Student: A tryptophan sits on a strand of this target, a DUF922 domain-containing protein from Verrucomicrobiae, right where a 63-residue minibinder is modelled to dock.

The target sequence is: MRGFPLILLLNFWLSADALAAEIEFKRVWSLYDIKGRTYAELRRQLNEVGPVNPDTRKRFDARTDWNLSWDYQYSKGDGKYRLTEHTVKVTATIHFPKWVDIEQGNPLARRLWIVYLNNLKRHEEGHVELAKRAGQTLNTRLDQLGAFNSKIEIEEAIKKKAKEVVIIHKALHQDYDRRTNHGKSQGARFP

The starting binder is: MEEEWFRGSGHLDLARQLELMHRIQAEEDPEERQRMIEENWEDVMDLLDLMEMFGSSVFNFPR

Folding the sequences together gives this model.
Amino acid sequence: MRGFPLILLLNFWLSADALAAEIEFKRVWSLYDIKGRTYAELRRQLNEVGPVNPDTRKRFDARTDWNLSWDYQYSKGDGKYRLTEHTVKVTATIHFPKWVDIEQGNPLARRLWIVYLNNLKRHEEGHVELAKRAGQTLNTRLDQLGAFNSKIEIEEAIKKKAKEVVIIHKALHQDYDRRTNHGKSQGARFP
Amino acid sequence: MEEEWFRGSGHLDLARQLELMHRIQAEEDPEERQRMIEENWEDVMDLLDLMEMFGSSVFNFPR
Repeated sequence: MRGFPLILLLNFWLSADALAAEIEFKRVWSLYDIKGRTYAELRRQLNEVGPVNPDTRKRFDARTDWNLSWDYQYSKGDGKYRLTEHTVKVTATIHFPKWVDIEQGNPLARRLWIVYLNNLKRHEEGHVELAKRAGQTLNTRLDQLGAFNSKIEIEEAIKKKAKEVVIIHKALHQDYDRRTNHGKSQGARFP
Repeated sequence: MEEEWFRGSGHLDLARQLELMHRIQAEEDPEERQRMIEENWEDVMDLLDLMEMFGSSVFNFPR
């Protein structure tokens, strides 16, 4: 049998390797209020109260922060320490604008806002996807951790894997923003 | 074989760590700055370790 049954089995294993069900994911919306009736007033509000990127100290219309948490169990056998169980949780916090007086907004501002907000949300969902992949990557790397001579060494190795994943994904998030011009190439412009 | 079972956990929040370090660096009172470092020792040490592992140029600290 050539190709198709093997390709199906490979696709099944590749899907199983994604094991997103083995990580816990929590999305948290952190809405900040803006007010205005015109698009110019809204733009000023976004510029004044939008979230500040903690790394660059620049202000943006939206920001996605994320963190990793993990729990584990290991045991000693034959003089070596090995992971026996682990769980990984990713929490993504999306800082996102809410136009609180939209019902008093003029029709042009409301139409521009709706289109912009949908595109801004799409951009932030890209960051959320990268954060989920960080958790999946940590989960996979913990599966591959191996054996250690002491409790301190295995615990340090677990923390080191998490630190490696965090910094790799920091770079991936920066590359995503560079490639999309912080969402502007995806239509996240206001006005 | 005999089995000894051990449990642990951990947490890493880079955005929170960067915000913390910014606040520490902005604090002008040296005694308060030291208190903030001591109260947040794990976060401070984790961030410094990240900077050492991957170079400080990956991070955009103001000073």

How do they fit together?

Tutor: Every structure and outcome here is computed, and none is measured. That tryptophan is the target's Trp70. The binder pairs a strand alongside it, sets its first helix near the target's Pro54 loop, and lays its second against the target helix bearing Lys163. Each candidate swaps binder residues and is compared with the reference, the best design so far.

Student: Binder Ser9 touches target Asp71, while Met21 has no steady partner. Does lysine in place of both Ser9 and Met21 improve binding?

Tutor: Yes, it is predicted to, and this becomes the reference. Lys9 still touches Asp71, Lys21 stays free, and binder Val58 moves its backbone hydrogen bond from target Lys170 to Gln174. Positive charge near Asp71 may help, but no salt bridge appears there, so the cause is unclear.

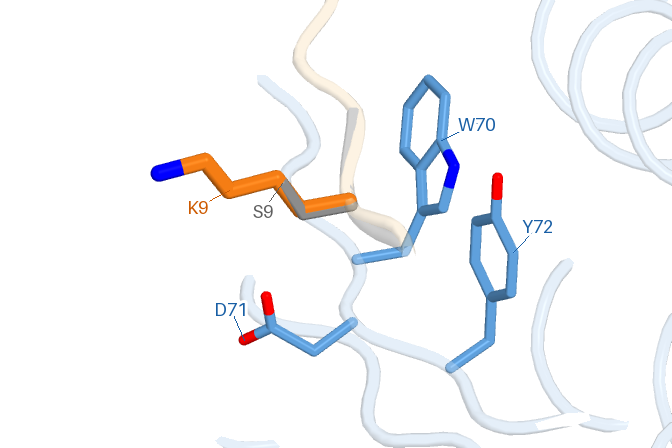
Lysine in place of Ser9 near target Trp70, Asp71 and Tyr72, with the old side chain gray, the new one orange and target residues blue. Throughout, dashed lines are the polar contacts of just the one model drawn; the description keeps to bonds found in a majority of the models.

Student: Binder Ala15 rests against target Asp65, and Asp49 forms a salt bridge with target Lys163. Will lysine in place of Ala15, with glutamine in place of Asp49, engage the target more strongly?

Tutor: No, less strongly, by the prediction. Lys15 gains a salt bridge to Asp65 and a hydrogen bond to target His95. However, Gln49 only hydrogen-bonds to Lys163, and binder Glu19 loses its bridge to target Arg57. The lost charge pairs may outweigh the new one.

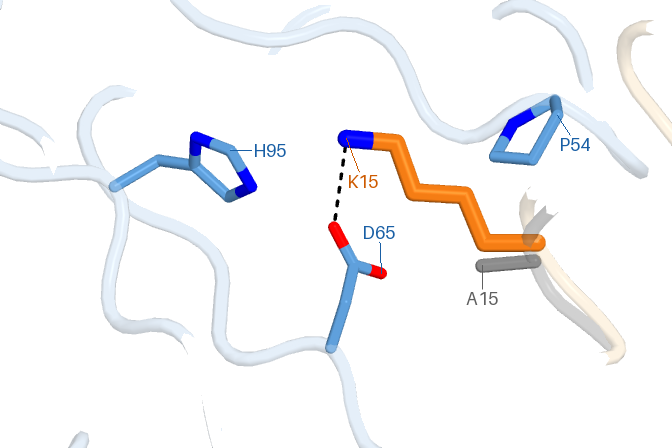
Lysine in place of Ala15, with target Pro54, Asp65 and His95.

Student: Binder Gly8 pairs backbones with target Tyr72, and Leu18 lies against target Pro54 and Asp55. Would threonine in place of Gly8 and methionine in place of Leu18 hurt?

Tutor: Yes, they are predicted to hurt. Thr8 keeps the pairing and adds contact with Tyr72, while Met18 keeps leucine's partners. These contacts don't explain the decline.

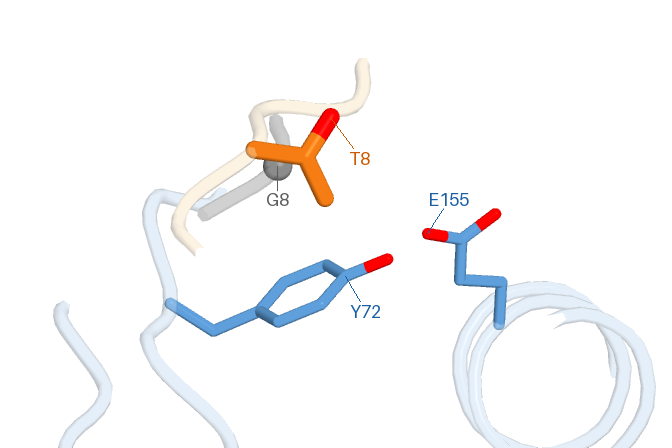
Threonine in place of Gly8, with target Tyr72 and Glu155.

Student: Binder Leu50 meets target Lys163, Val166 and Ile167, and Phe54 also meets Ile167. With isoleucine in place of Leu50 and methionine in place of Phe54, would binding suffer?

Tutor: No, modelled binding actually improves, so both swaps join the two lysines in the reference. Ile50 gives up Val166, Met54 extends to target Lys170, and binder Met53 now reaches Ile167, although binder Val58 and Phe59 lose contacts. The nonpolar side chains may settle better around Ile167, but neither swap can take sole credit.

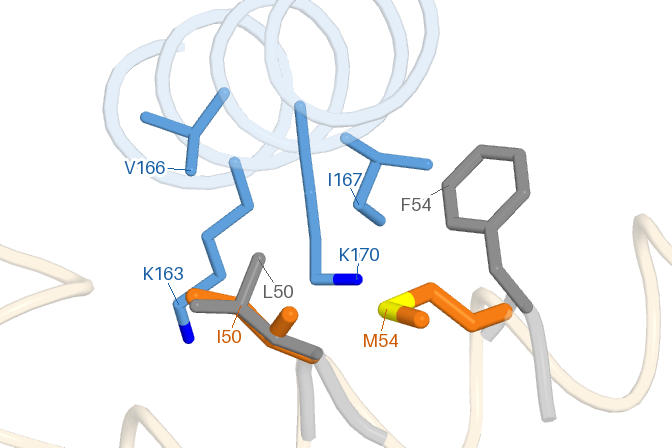
Isoleucine in place of Leu50 and methionine in place of Phe54, with target Lys163, Val166, Ile167 and Lys170.

Student: Binder His11 hydrogen-bonds to target Ser69 and the Leu68 backbone. Is tyrosine in place of His11, with arginine in place of Gly8 beside target Tyr72, likely to strengthen binding?

Tutor: No, the prediction is weaker binding. Arg8 forms a salt bridge with target Glu155, but binder Phe6 loses target Tyr81. Tyr11 trades histidine's hydrogen bonds for one to target Asn67, which binder Asp13 no longer bonds to. The smaller histidine may suit this polar stretch better.

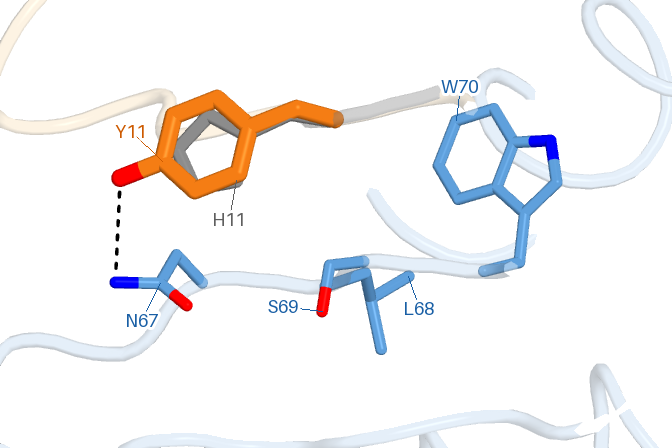
Tyrosine in place of His11, with target Asn67, Leu68, Ser69 and Trp70.

Student: Does arginine in place of Gly8 improve binding if paired instead with serine in place of Ala15, the neighbor of target Asp65?

Tutor: No, it is computed to be roughly neutral. Arg8 again bridges to Glu155, Phe6 again loses Tyr81, and Ser15 hydrogen-bonds to Asp65. Gains and losses may cancel. This casts suspicion on Tyr11 in the previous candidate, unless Ser15 is compensating here.

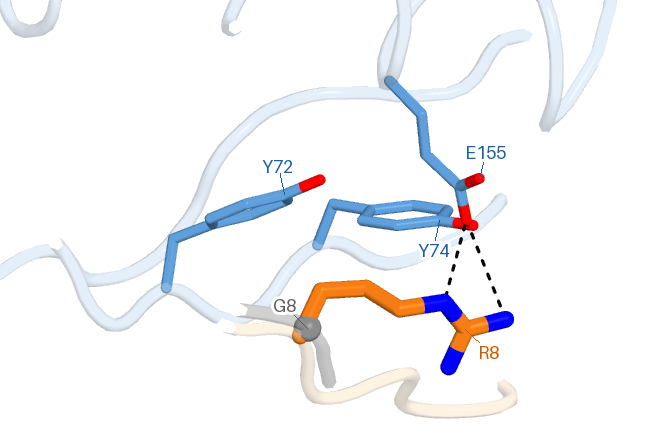
Arginine in place of Gly8, with target Tyr72, Tyr74 and Glu155.

Student: Binder Trp5 lies over target Gln73 and Ser75. Will isoleucine in place of Trp5, again with serine in place of Ala15, give a firmer hold?

Tutor: No, the predicted hold is about as strong. Ile5 keeps only Gln73, and Ser15 repeats its bond to Asp65. The large ring appears dispensable, and the extra hydrogen bond brings no evident gain, perhaps because water serves those groups equally well.

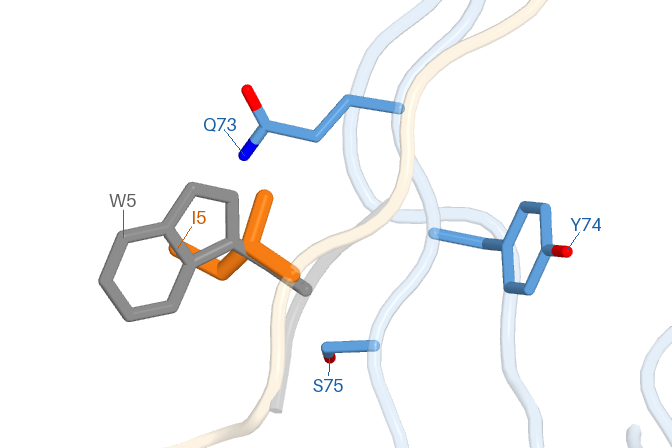
Isoleucine in place of Trp5, with target Gln73, Tyr74 and Ser75.

Student: Binder Leu12 nestles among target Trp70, Ala162, Lys163 and Val166. Would phenylalanine in place of Leu12 hurt, together with glutamate in place of Asp49, which bridges to Lys163?

Tutor: Yes, that is expected to hurt. Phe12 keeps those neighbors and adds target Lys159, while Glu49 preserves the bridge. No lost contact accounts for it. The ring may crowd the pocket, or the longer acid may fit less well.

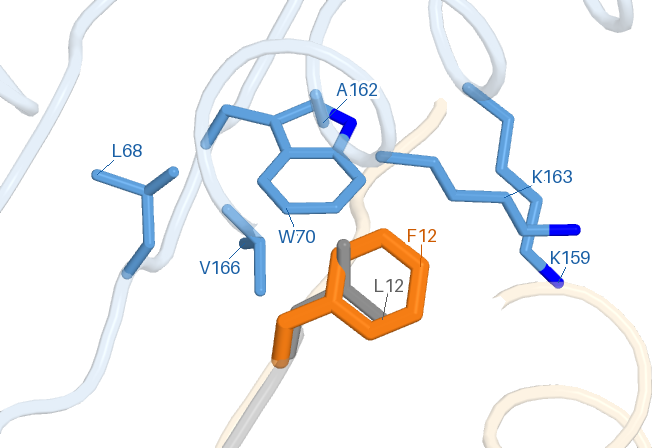
Phenylalanine in place of Leu12, with target Leu68, Trp70, Lys159, Ala162, Lys163 and Val166.

Student: Binder Gly10 pairs backbones with target Trp70, and Met54 touches target Ile167 and Lys170. With valine in place of Gly10 and glutamine in place of Met54, would binding suffer?

Tutor: Yes, predicted binding suffers badly. Val10 keeps the pairing and presses against Trp70 and target Lys159, while binder His11 loses its bond to the target's Leu68 backbone. Gln54 loses Lys170. Valine may nudge the strand out of position, and a polar amide may be a poor cover for Ile167.

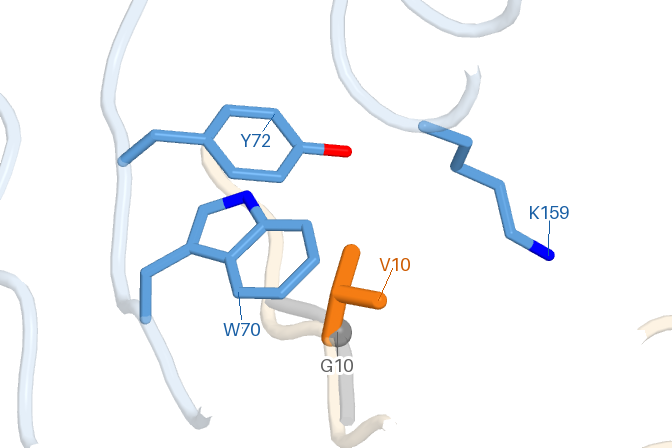
Valine in place of Gly10, with target Trp70, Tyr72 and Lys159.

Student: Binder Lys9 touches target Asp71, and His22 touches target Arg57. Is isoleucine in place of Lys9, with asparagine in place of His22, likely to strengthen binding?

Tutor: No, it is probably neutral in the model. Ile9 still meets Asp71. Asn22 hydrogen-bonds to Arg57 and the target's Pro54 backbone, and binder Gln25 also bonds to Arg57. Against that, binder Glu19 loses its Arg57 bridge and like charges draw closer, so the changes may balance.

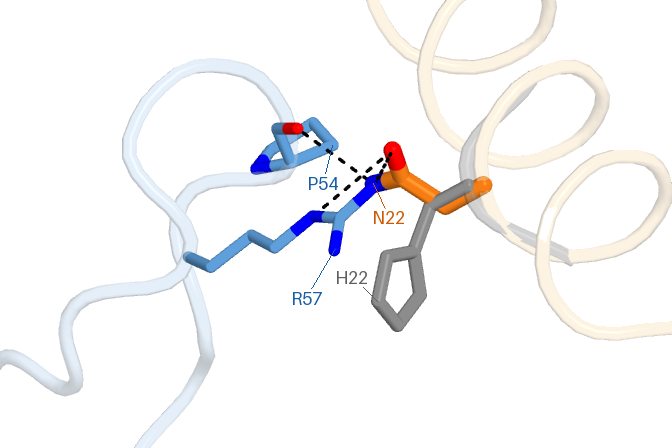
Asparagine in place of His22, with target Pro54 and Arg57.

Student: Binder Leu14 contacts target Val166 and Lys170, and Ile50 contacts target Lys163 and Ile167. Does phenylalanine in place of Leu14, with threonine in place of Ile50, improve binding?

Tutor: No, it makes computed binding worse. Phe14 keeps the same partners, but Thr50 loses Lys163. Binder Glu19 also switches from target Arg57 to Arg63, near the like-charged Asp65. Smaller, more polar threonine may cover the target helix poorly, though the added ring could contribute.

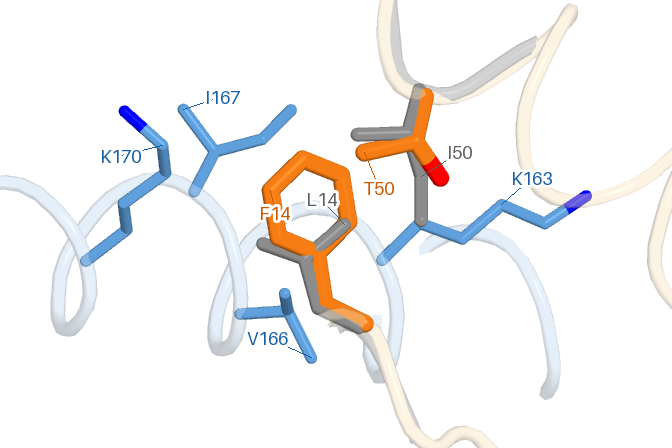
Phenylalanine in place of Leu14 and threonine in place of Ile50, with target Lys163, Val166, Ile167 and Lys170.

Student: Take those binder sites by target Asp65 and Ile167 again. Will glutamate in place of Ala15 and valine in place of Ile50 engage the target more strongly?

Tutor: No, less strongly, as modelled. Glu15 bridges to target Arg63 but sits close to the negative Asp65. Val50 keeps isoleucine's partners with less bulk. Repulsion, looser packing or both could be responsible.

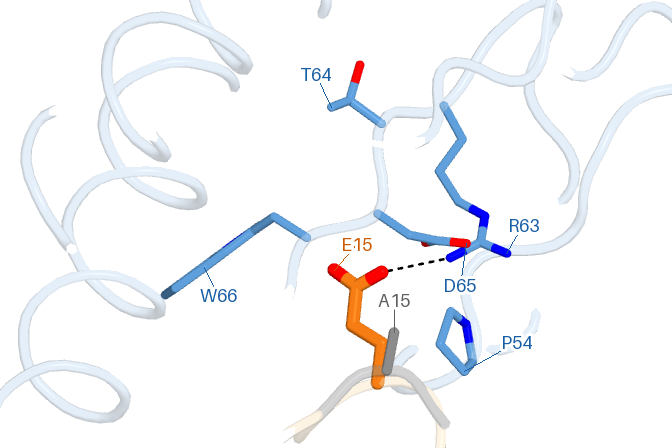
Glutamate in place of Ala15, with target Pro54, Arg63, Thr64, Asp65 and Trp66.

Student: Binder Asp46 forms salt bridges with target Lys159 and Lys163. Would tyrosine in place of Asp46 hurt, along with alanine in place of Lys9 beside target Asp71?

Tutor: Yes, the prediction says so. Ala9 still touches Asp71. Tyr46 meets Lys163 and target Trp70 but forms neither bridge, and binder Glu42 loses its own to Lys159. An uncharged ring seems a poor substitute for an acid between lysines.

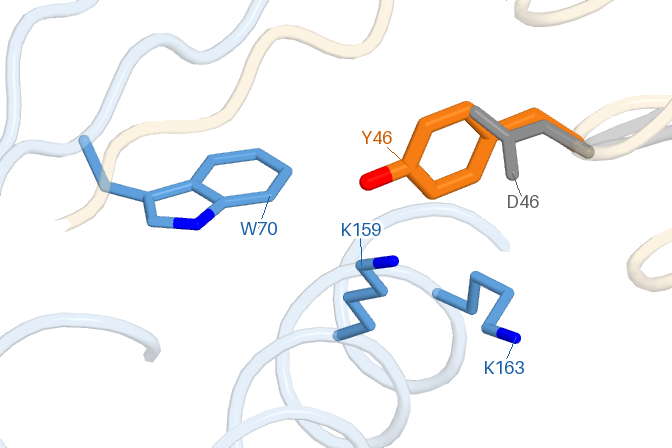
Tyrosine in place of Asp46, with target Trp70, Lys159 and Lys163.

Student: Binder Leu12 fills the pocket by target Trp70, and Leu18 covers target Pro54 and Asp55. With alanine in place of Leu12 and serine in place of Leu18, would binding suffer?

Tutor: Yes, a large loss is predicted. Ala12 keeps Trp70 and its backbone pairing but no longer reaches target Ala162, Lys163 or Val166. Binder Glu42 and Asp46 both lose their bridges to target Lys159. Ser18 hydrogen-bonds to Asp55 and the Pro54 backbone, which apparently cannot replace the nonpolar bulk removed at the two sites.

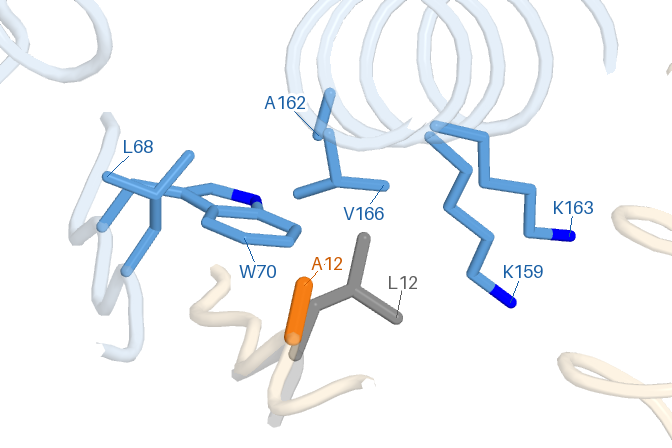
Alanine in place of Leu12, with target Leu68, Trp70, Lys159, Ala162, Lys163 and Val166.

Student: Binder Glu4 pairs backbones with target Lys76. Is isoleucine in place of Glu4 likely to strengthen binding, alongside tyrosine in place of Asp46, the partner of target Lys159 and Lys163?

Tutor: No, it probably weakens modelled binding. Ile4 preserves the pairing, while Tyr46 merely touches Lys163, and the bridges from binder positions 42 and 46 vanish again. A repeated decline with a different companion swap points toward the missing aspartate.

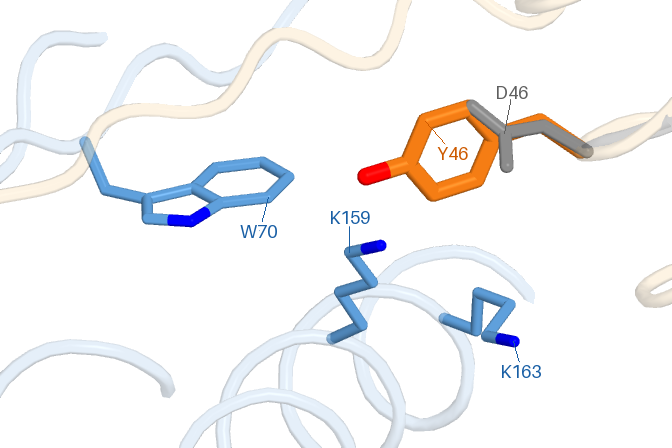
Tyrosine in place of Asp46, with target Trp70, Lys159 and Lys163.

Student: Binder Glu19 touches target Pro54 and bridges to Arg57. Does lysine in place of Glu19, with glutamine in place of Lys9 next to target Asp71, improve binding?

Tutor: No, the prediction is roughly neutral. Gln9 keeps Asp71, and Lys19 keeps Pro54 without the bridge. That bridge therefore seems to matter little, making it a weak explanation for earlier declines. Position 9 also appears not to need a charge.

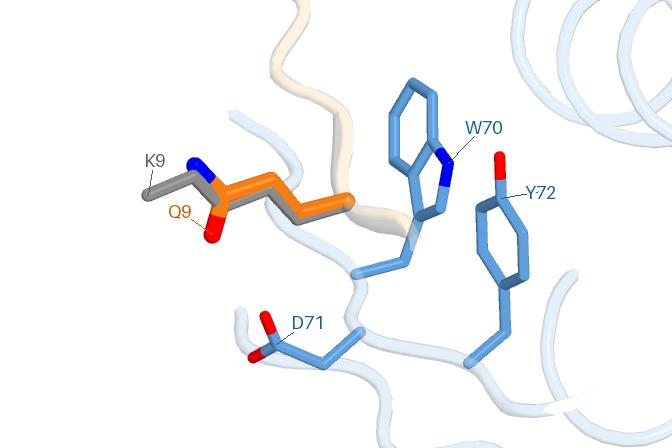
Glutamine in place of Lys9, with target Trp70, Asp71 and Tyr72.

Student: Binder Glu3 just grazes target Lys76, and Trp5 spans target Gln73 and Ser75. Will arginine in place of Glu3 and asparagine in place of Trp5 tighten the hold?

Tutor: No, it is expected to stay about the same. Arg3 has no lasting contact, and Asn5 only brushes target Tyr74 and Ser75. This end of the strand probably relies more on its backbone than on these side chains.

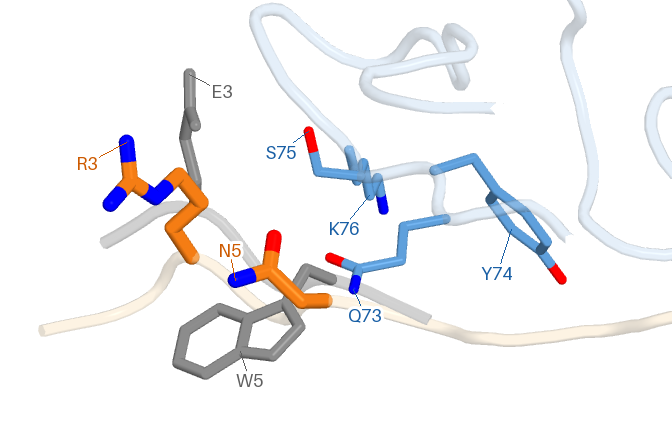
Asparagine in place of Trp5 and arginine in place of Glu3, with target Gln73, Tyr74, Ser75 and Lys76.

Student: Return to the binder positions by target Trp70 and by Ile167 and Lys170. Would valine in place of Gly10 hurt when combined with glutamate in place of Met54?

Tutor: Yes, it is predicted to hurt, though less severely than with glutamine at 54. Val10 again meets Trp70 and target Lys159, and binder His11 again loses its bond to target Leu68. Glu54 touches Ile167 and forms a salt bridge with Lys170, which may soften the loss. Both candidates remove methionine, so valine's share remains uncertain.

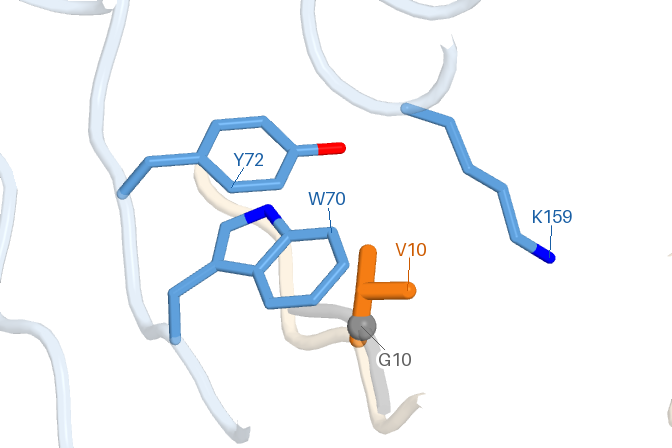
Valine in place of Gly10, with target Trp70, Tyr72 and Lys159.

Student: Which design comes out best overall?

Tutor: The reference with lysine in place of both Ser9 and Met21, isoleucine in place of Leu50 and methionine in place of Phe54. It is predicted to bind better than the start, with a confidently modelled interface.

Its sequence is: MEEEWFRGKGHLDLARQLELKHRIQAEEDPEERQRMIEENWEDVMDLLDIMEMMGSSVFNFPR

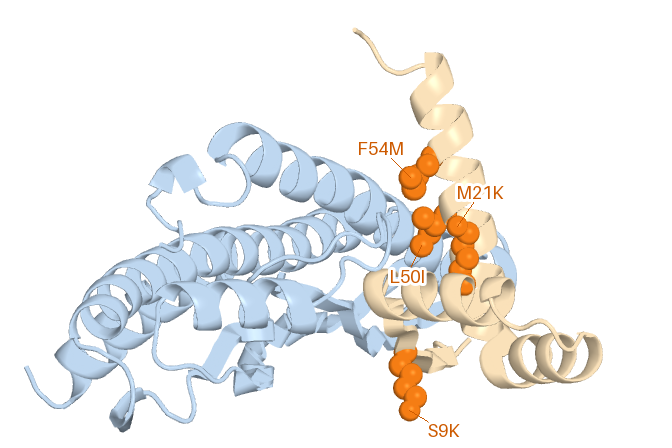
The whole final complex, with the target pale blue, the binder pale orange and side chains that differ from the start as orange spheres.

Student: What does this target want from a binder?

Tutor: Since the swaps come in pairs, each preference is an inference. The predictions favor a binder strand whose backbone pairs along target Leu68 to Lys76, with glycine at 10 beside Trp70, histidine at 11 for hydrogen bonds, and leucine at 12 filling the pocket toward Val166. They favor nonpolar Ile50 and Met54 over target Ile167, leucines at 14 and 18, and acids at 42, 46 and 49 facing target Lys159 and Lys163. Binder positions 3, 5, 9, 19 and 22 look tolerant.

They disfavor a side chain like valine at 10, shrinking or enlarging Leu12, smaller residues at 50, polar ones at 54, a charge at 15, and above all among the acids, losing Asp46. Extra hydrogen bonds or salt bridges are not enough to predict a gain.